Researcher: What surface does the binder cover?

Modeller: An exposed strand and its flanking helices and loops on bacterial 3-dehydroquinate dehydratase. The structures and binding effects here are plausible, but computed rather than measured.

Researcher: The target sequence is: MKIAIVNGPNMNLLGLRETGIYGTVTWKQIEDRLNKLAGEWQVDVLFFQSNHEGEIVDFIQQQLHALDGVVINPAGFSKTGYSILDALTAVGIPYVEVHMSNIFERGGWHAESIFFANAVGHVIGLKANVYELGLRGIMQHVKEQRTSISGKEWRTGAH

The starting 87-residue minibinder is: GKKKMPLLLYDADGDDDDDFEELTLETEENEEEAEEKFEEFLERVEKVMDENKITEKSQKKVKYAAKKIFEKGFGDYHLLAIAVKKQ

This is the structural model for those sequences.
């Protein structure tokens, strides 16, 4: 099982600025934690961050047939990143959408991410912990889907 | 068969000790049965939020997210994890 963790703009600055909102945890610390969990959970994890919408699109397209799922924090692209959304949809990779901040606290328009409708899971307002839960959520989604397919196979193969 | 949406509520101001009950919506493909199950699920969610003194603002947002996911539809497994505030 291979999962990509994708971050939109400015997530590389995490822990260096705006610590009152996002805490003091750096992106490197989150990455190290997720790499440790990936080893424990026997899942392959890729990390990608860009401030450029097109680079995220190109990354997703390059993953055609390679990824089982995505955990995405669109960040500043949550209302504008239609090209990213279209790439995820066209490639057909399931994704869990995560937001580190409690978007319900900042007003209703933040709850209206363009990524919401097509996501297969949502994790909201848990700061750095959104990534661990997002990874669990996408892994469980993929496992449940494989179990559903196997259940249907026994019905046809046993007769 | 069944479609599942686990709902995980976390205290936004709490430590790693998360005492909130995990609630799972399980539905069939029949639309009338699914809507009945969703209404029962929301009643259970509201009861848990009231018992834990969750703010009305957080309760509205949890119900909004759950309703939006139910309306769009979900597959075999759909995690919803969301931070809430206590009164």
């Amino acid at each position: 099982m291979k999962i990509a963790i994708v971050n939109g703009p400015n997530m590389n600055l995490l822990g260096l600025r705006e610590t009152g909102i996002y805490g003091t945890v750096t992106w490197k610390q989150i990455e190290d934690r997720l790499n440790k969990l990936a080893g424990e959970w026997q899942v392959d994890v890729l990390f990608f961050q860009s401030n450029h919408e097109g680079e995220i699109v190109d990354f997703i397209q390059q993953q055609l047939h390679a990824l089982d799922g995505v955990v995405i924090n669109p960040a500043g692209f949550s209302k504008t990143g239609y090209s990213i959304l279209d790439a995820l949809t066209a490639v057909g990779i399931p994704y869990v959408e995560v937001h580190m901040s409690n978007i319900f606290e900042r007003g209703g328009w933040h709850a209206e991410s363009i990524f919401f409708a097509n996501a297969v899971g949502h994790v909201i307002g848990l700061k750095a912990n959104v990534y661990e839960l997002g990874l669990r959520g996408i892994m469980q989604h993929v496992k449940e889907q494989r179990t559903s397919i196997s259940g249907k196979e026994w019905r046809t193969g046993a007769h | 068969g069944k479609k599942k949406m686990p709902l995980l509520l976390y205290d936004a101001d709490g430590d790693d000790d998360d005492d909130f009950e995990e609630l799972t919506l399980e539905t069939e493909e029949n639309e009338e049965e699914a809507e009945e199950k969703f209404e029962e699920f929301l009643e259970r969610v509201e009861k848990v939020m009231d018992e834990n003194k969750i703010t009305e603002k957080s309760q509205k947002k949890v119900k909004y997210a759950a309703k939006k996911i139910f309306e769009k539809g979900f597959g075999d497994y759909h995690l919803l994890a969301i931070a809430v505030k206590k009164q």

What does A81L+I82V do to it?

Modeller: Binder Ala81 pairs its backbone with target His122 and Ile124 and rests against Val123; binder Ile82 grazes target Phe104 and Ile124. The mutations are expected to hurt badly. No reliable pose emerges, perhaps because leucine crowds the paired strands.

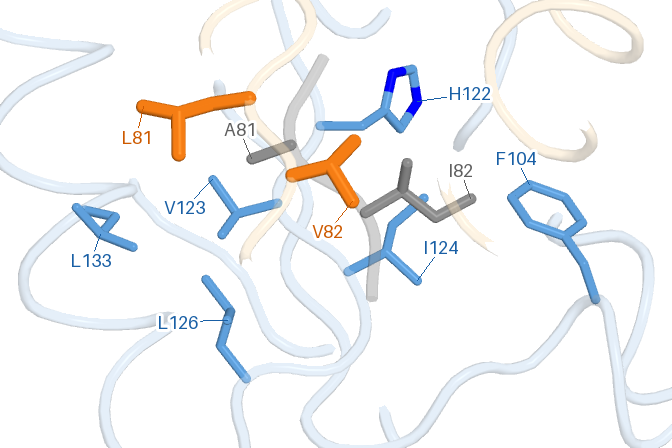
A81L+I82V near target Phe104 and His122 to Ile124, with old side chains gray, new ones orange and target residues blue. Dashes in these pictures mark polar contacts in a single prediction; a bond that most other predictions lack is treated as absent in the text.

Researcher: And H78T+I82V?

Modeller: Binder His78 hydrogen-bonds to target His122 and the Val120 backbone, while binder Ile82 makes only light contact. This should also hurt greatly, leaving the binder's placement uncertain. Threonine may be too short for those bonds, though both designs share I82V.

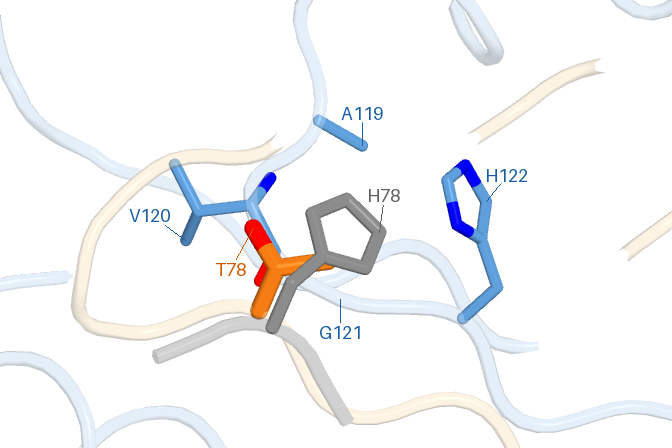
H78T laid onto the earlier pose, beside target Val120 and His122.

Researcher: What about I69V+D76N?

Modeller: Binder Ile69 lies against target Phe116 and His122; binder Asp76 skims target Glu144, Gln145 and Ser148. Expect the pair to hurt severely. Without a dependable pose, contacts cannot explain why.

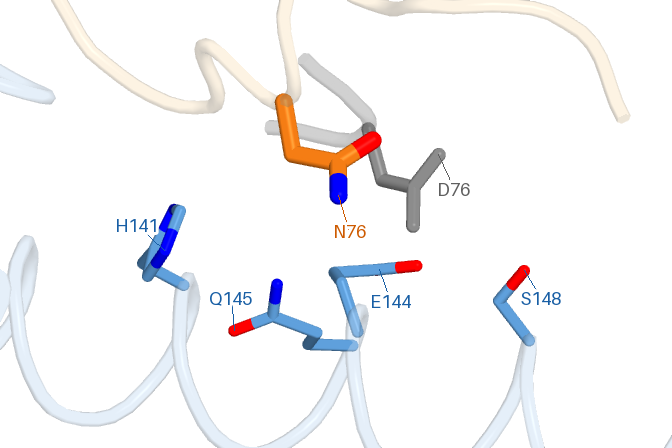
D76N overlaid on the earlier pose, near target Glu144, Gln145 and Ser148.

Researcher: How does Y64K+I82M fare?

Modeller: Binder Tyr64 hydrogen-bonds to target Glu112, and binder Ile82 brushes the surface. Replacing both is predicted to hurt heavily. No convincing complex forms, so any attraction between lysine and that glutamate seems insufficient.

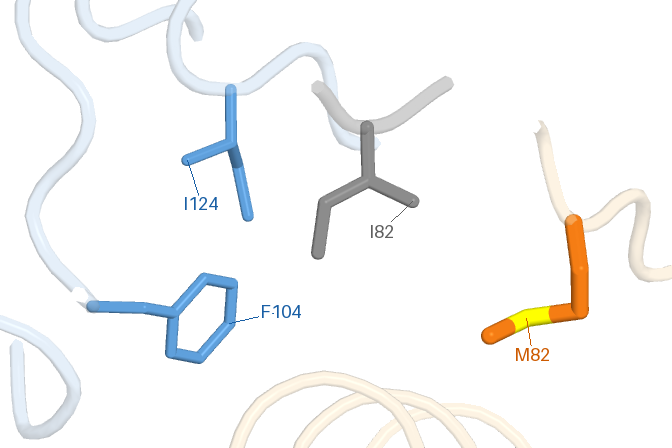
I82M laid onto the earlier pose, beside target Phe104 and Ile124.

Researcher: And D17I+A65L?

Modeller: Binder Asp17 has no lasting contact, and binder Ala65 scarcely reaches target Phe104 and Phe116. These mutations are expected to help greatly, and this design replaces the start as the incumbent. Binder Ile17 meets target Asn129, while binder Leu65 nestles against both phenylalanines. Filling that hydrophobic gap probably matters, though neither mutation is isolated.

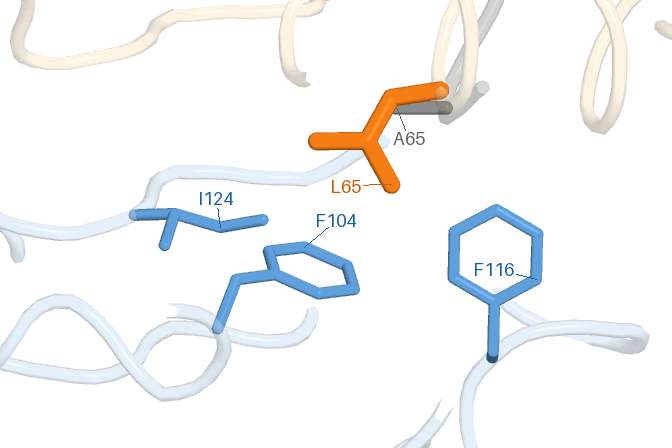
A65L among target Phe104, Phe116 and Ile124.

Researcher: What happens with I17D+E29D+L65A?

Modeller: It reverts the two residues making those contacts and changes binder Glu29, which has no steady partner. That is expected to hurt. Binder Asp17 and Asp29 hold nothing, and Ala65 only grazes target Phe104, suggesting that the lost packing matters.

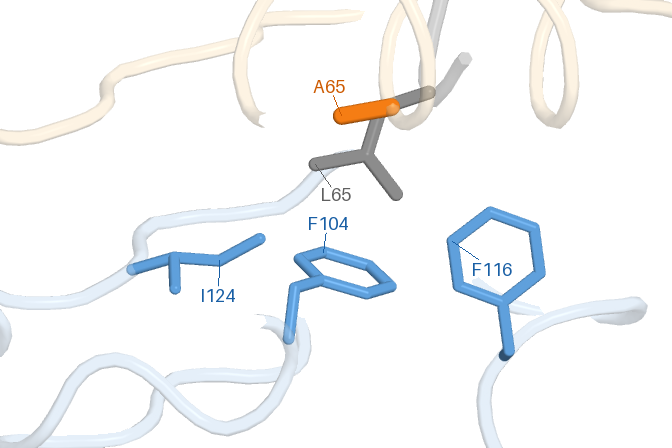
L65A beside target Phe104, Phe116 and Ile124.

Researcher: And D76S+H78V?

Modeller: Binder Asp76 skims the helix carrying target Glu144, while binder His78 bonds to target Val120 and His122. The combination should hurt badly. Its pose is unresolved, possibly because valine's side chain cannot hydrogen-bond.

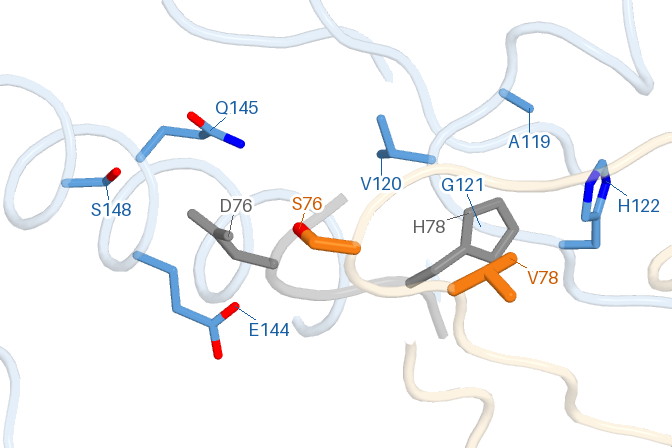
D76S+H78V near target Val120, His122, Glu144 and Gln145.

Researcher: What of L79H+A83F?

Modeller: Binder Leu79 pairs with the target His122 backbone and covers Gly137; binder Ala83 pairs with target Ile124 and touches Gly125 and Leu126. These changes are expected to hurt severely. No trustworthy pose remains; the rings may not fit where the chains approach so closely.

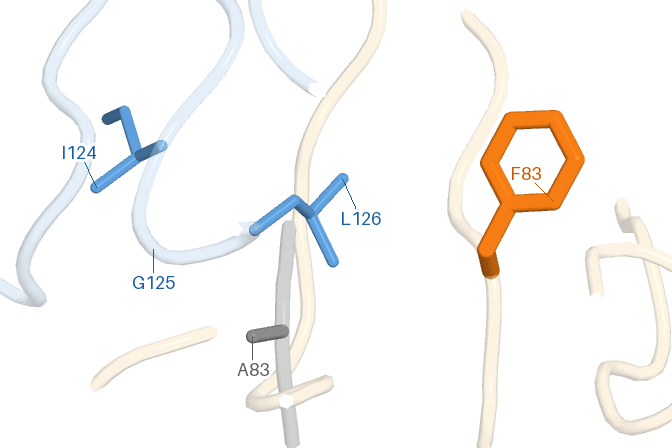
A83F overlaid on the earlier pose, against target Ile124, Gly125 and Leu126.

Researcher: How about D15T+I69V?

Modeller: Binder Asp15 brushes target Asn129, and binder Ile69 contacts target Phe116 and His122. The predicted effect is neutral, so the incumbent stays. Binder Thr15 has no stable contact, Val69 hardly reaches its partners, and Leu65 shifts from target Phe116 to Ile124. This tolerance casts suspicion on D76N earlier, although binder Leu65 may now cushion the shorter side chain.

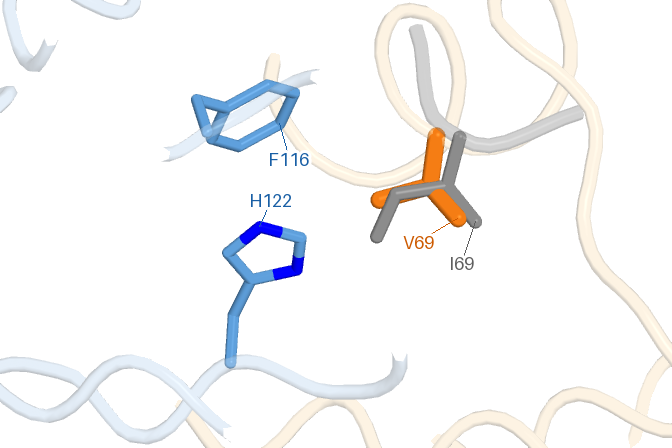
I69V beside target Phe116 and His122.

Researcher: And K57R+L79Q?

Modeller: Binder Lys57 just reaches target Glu105; binder Leu79 pairs with target His122 and covers Gly137. Expect this to hurt greatly. The binder finds no settled position, perhaps because burying polar glutamine is costly.

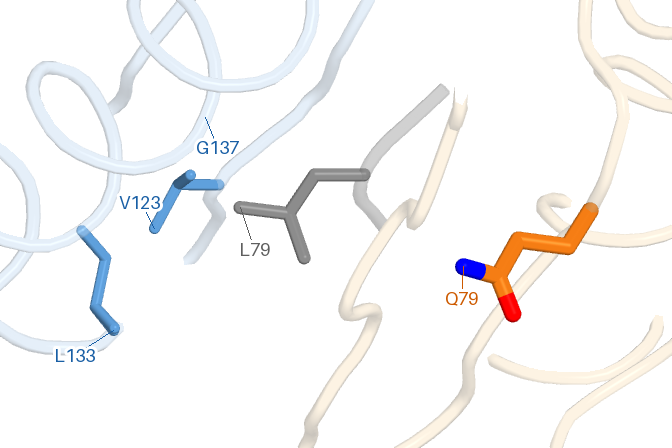
L79Q laid onto the earlier pose, near target Val123, Leu133 and Gly137.

Researcher: What does Y64K+I69R+A83I do?

Modeller: In the incumbent, Tyr64 leans on target Trp109, binder Ile69 on target Phe116 and His122, and binder Ala83 on target Gly125 and Leu126. Together the mutations should hurt heavily. No reliable pose appears; added charges near hydrophobic packing or crowding at the strand could be responsible.

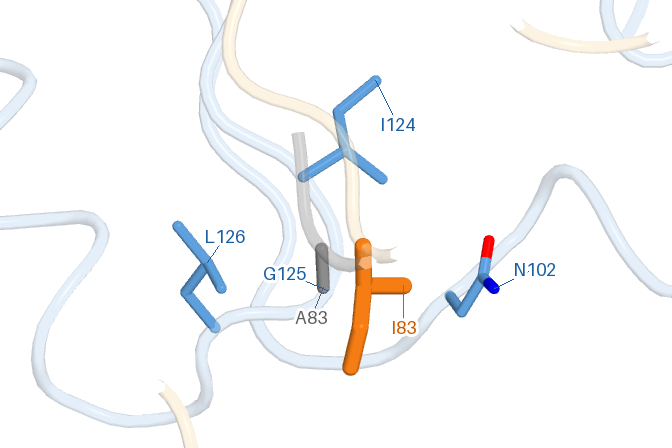
A83I near target Asn102 and Ile124 to Leu126.

Researcher: And K61I+D76P?

Modeller: Binder Lys61 rests on target Phe104, while binder Asp76 only skims the target helix. The pair is expected to help and joins the incumbent. Binder Ile61 contacts target Phe104, Glu105 and Trp109, and binder Pro76 fits against target His141, Glu144 and Gln145. Binder Lys57 and Ser58 also gain hydrogen bonds to target Glu105. Isoleucine plausibly suits the aromatic patch, while proline may steady the loop and removes a negative charge near a glutamate.

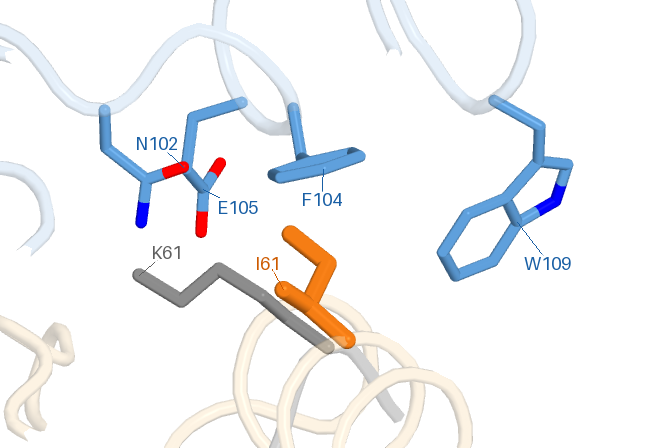
K61I among target Phe104, Glu105 and Trp109.

Researcher: How does Y64T+H78Q+A81M compare?

Modeller: Binder Tyr64 engages target Trp109 and Glu112; binder His78 and Ala81 hold the target from Val120 to Ile124. The trio is predicted to hurt badly, and the pose shifts. Binder Thr64 loses contact, Gln78 bonds to the target backbone but misses target His122, and binder Met81 reaches target Leu133. The salt bridge from binder Lys4 to target Glu144 also disappears. Those losses apparently outweigh the added packing.

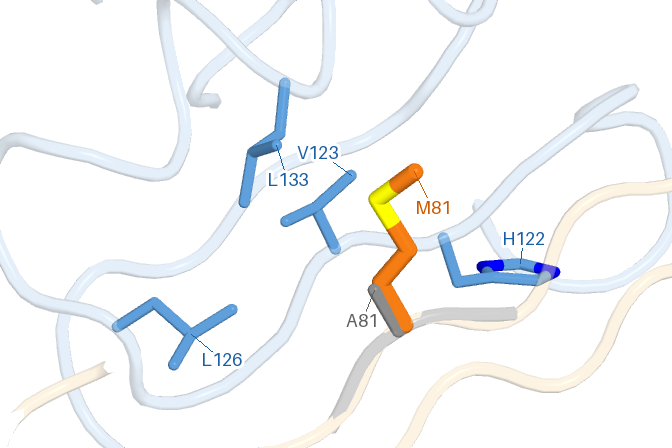
A81M near target His122, Val123 and Leu133.

Researcher: And I17Y+I61W+L80H?

Modeller: Binder Ile17 touches target Asn129, binder Ile61 sits in the aromatic patch, and binder Leu80 grazes target His122. This is expected to hurt greatly. Binder Tyr17 keeps its partner and His80 bonds to target His122, but binder Trp61 retains only target Phe104. Binder Tyr64 and Lys68 lose their polar links to target Glu112, so tryptophan may be too bulky for the helix to seat well.

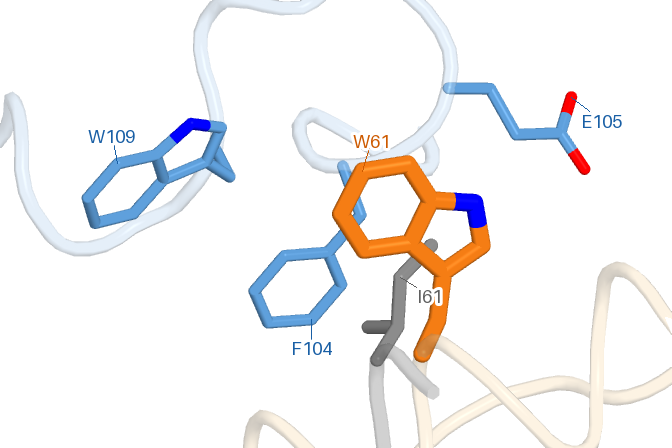
I61W beside target Phe104, Glu105 and Trp109.

Researcher: What about M5L+Y10F+N52Q?

Modeller: Binder Tyr10 lies on target Leu126 and Leu133; binder Met5 and Asn52 make no sustained contact. The mutations are expected to help, giving a new incumbent. Binder Phe10 keeps both leucines, Leu5 and Gln52 stay uninvolved, and Ile17 gains target Glu132. Dropping the hydroxyl may suit this greasy patch, but the contacts do not settle the credit.

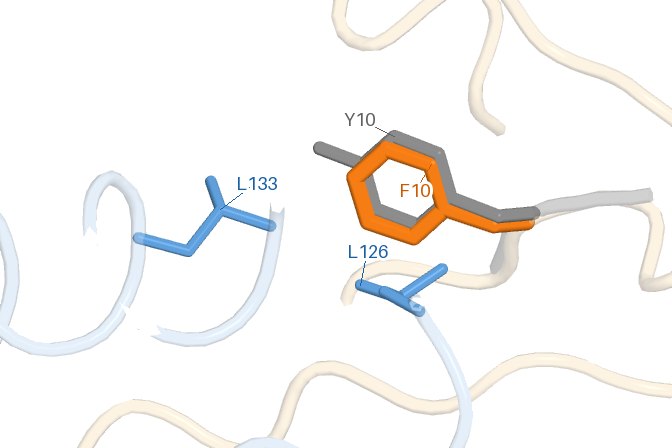
Y10F against target Leu126 and Leu133.

Researcher: And F10R+A83T?

Modeller: Binder Phe10 covers those leucines, while binder Ala83 touches target Gly125 and Leu126. Changing both should hurt. Binder Arg10 loses target Leu133; binder Thr83 adds a hydrogen bond to the target Gly125 backbone but loses Leu126. Binder Ile17 also leaves target Asn129 and Glu132. The new bond probably cannot repay the lost packing.

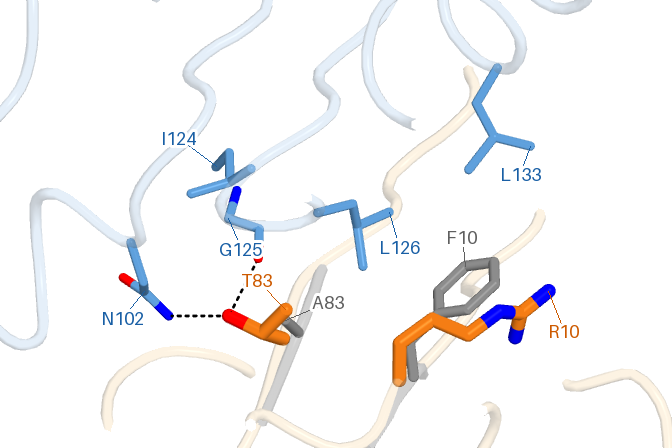
F10R+A83T near target Gly125, Leu126 and Leu133.

Researcher: How does H78V+A81Y fare?

Modeller: Binder His78 bonds to target Val120 and His122, and binder Ala81 sits against target Val123. Expect these to hurt severely. Binder Val78 loses the hydrogen bonds, while Tyr81 keeps the strand pairing and reaches target Leu133. Binder Pro76 slips off target His141 and Glu144, suggesting a less well anchored loop.

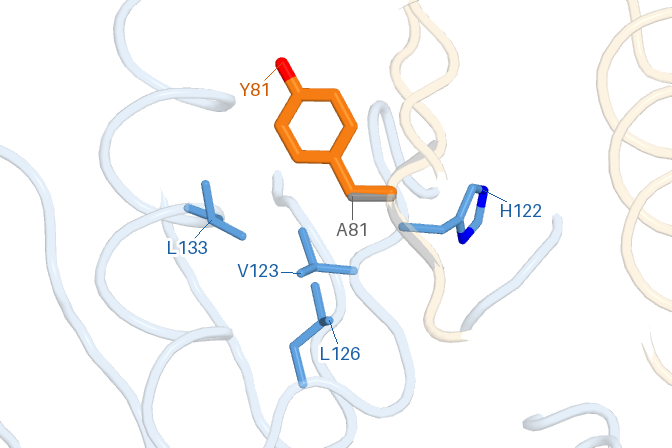
A81Y near target His122, Val123 and Leu133.

Researcher: Which design is best overall?

Modeller: The incumbent carrying M5L+Y10F+D17I+N52Q+K61I+A65L+D76P, predicted to bind far better than the start, with a confidently modelled interface. Its sequence is: GKKKLPLLLFDADGDDIDDFEELTLETEENEEEAEEKFEEFLERVEKVMDEQKITEKSQKIVKYLAKKIFEKGFGPYHLLAIAVKKQ

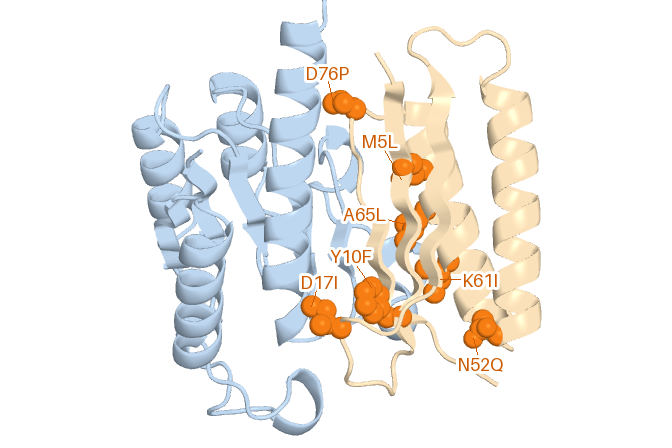
The final complex, with the target pale blue, the binder pale orange and side chains differing from the start as orange spheres.

Researcher: What does this target want from a binder?

Modeller: The predictions favor backbone pairing with target His122 and Ile124 through binder Leu79, Ala81 and Ala83, with binder His78 hydrogen-bonding alongside. On one flank, they favor the binder's medium-sized hydrophobic Ile61, Leu65 and Ile69 over target Phe104, Trp109 and Phe116, with valine tolerated at 69 alongside Leu65. Binder Tyr64 and Lys68 supply polar links to target Glu112. On the other flank, they favor nonpolar binder Phe10 and Ile17 near target Leu133, and binder Pro76 and Tyr77 against target His141 and Glu144, with binder Lys4 forming a salt bridge to that glutamate.

They disfavor enlarging binder positions 81 and 83, replacing binder His78, polar residues at 79, arginine at 10 or 69, and tryptophan at 61. Because every design changes several residues, each preference remains an inference.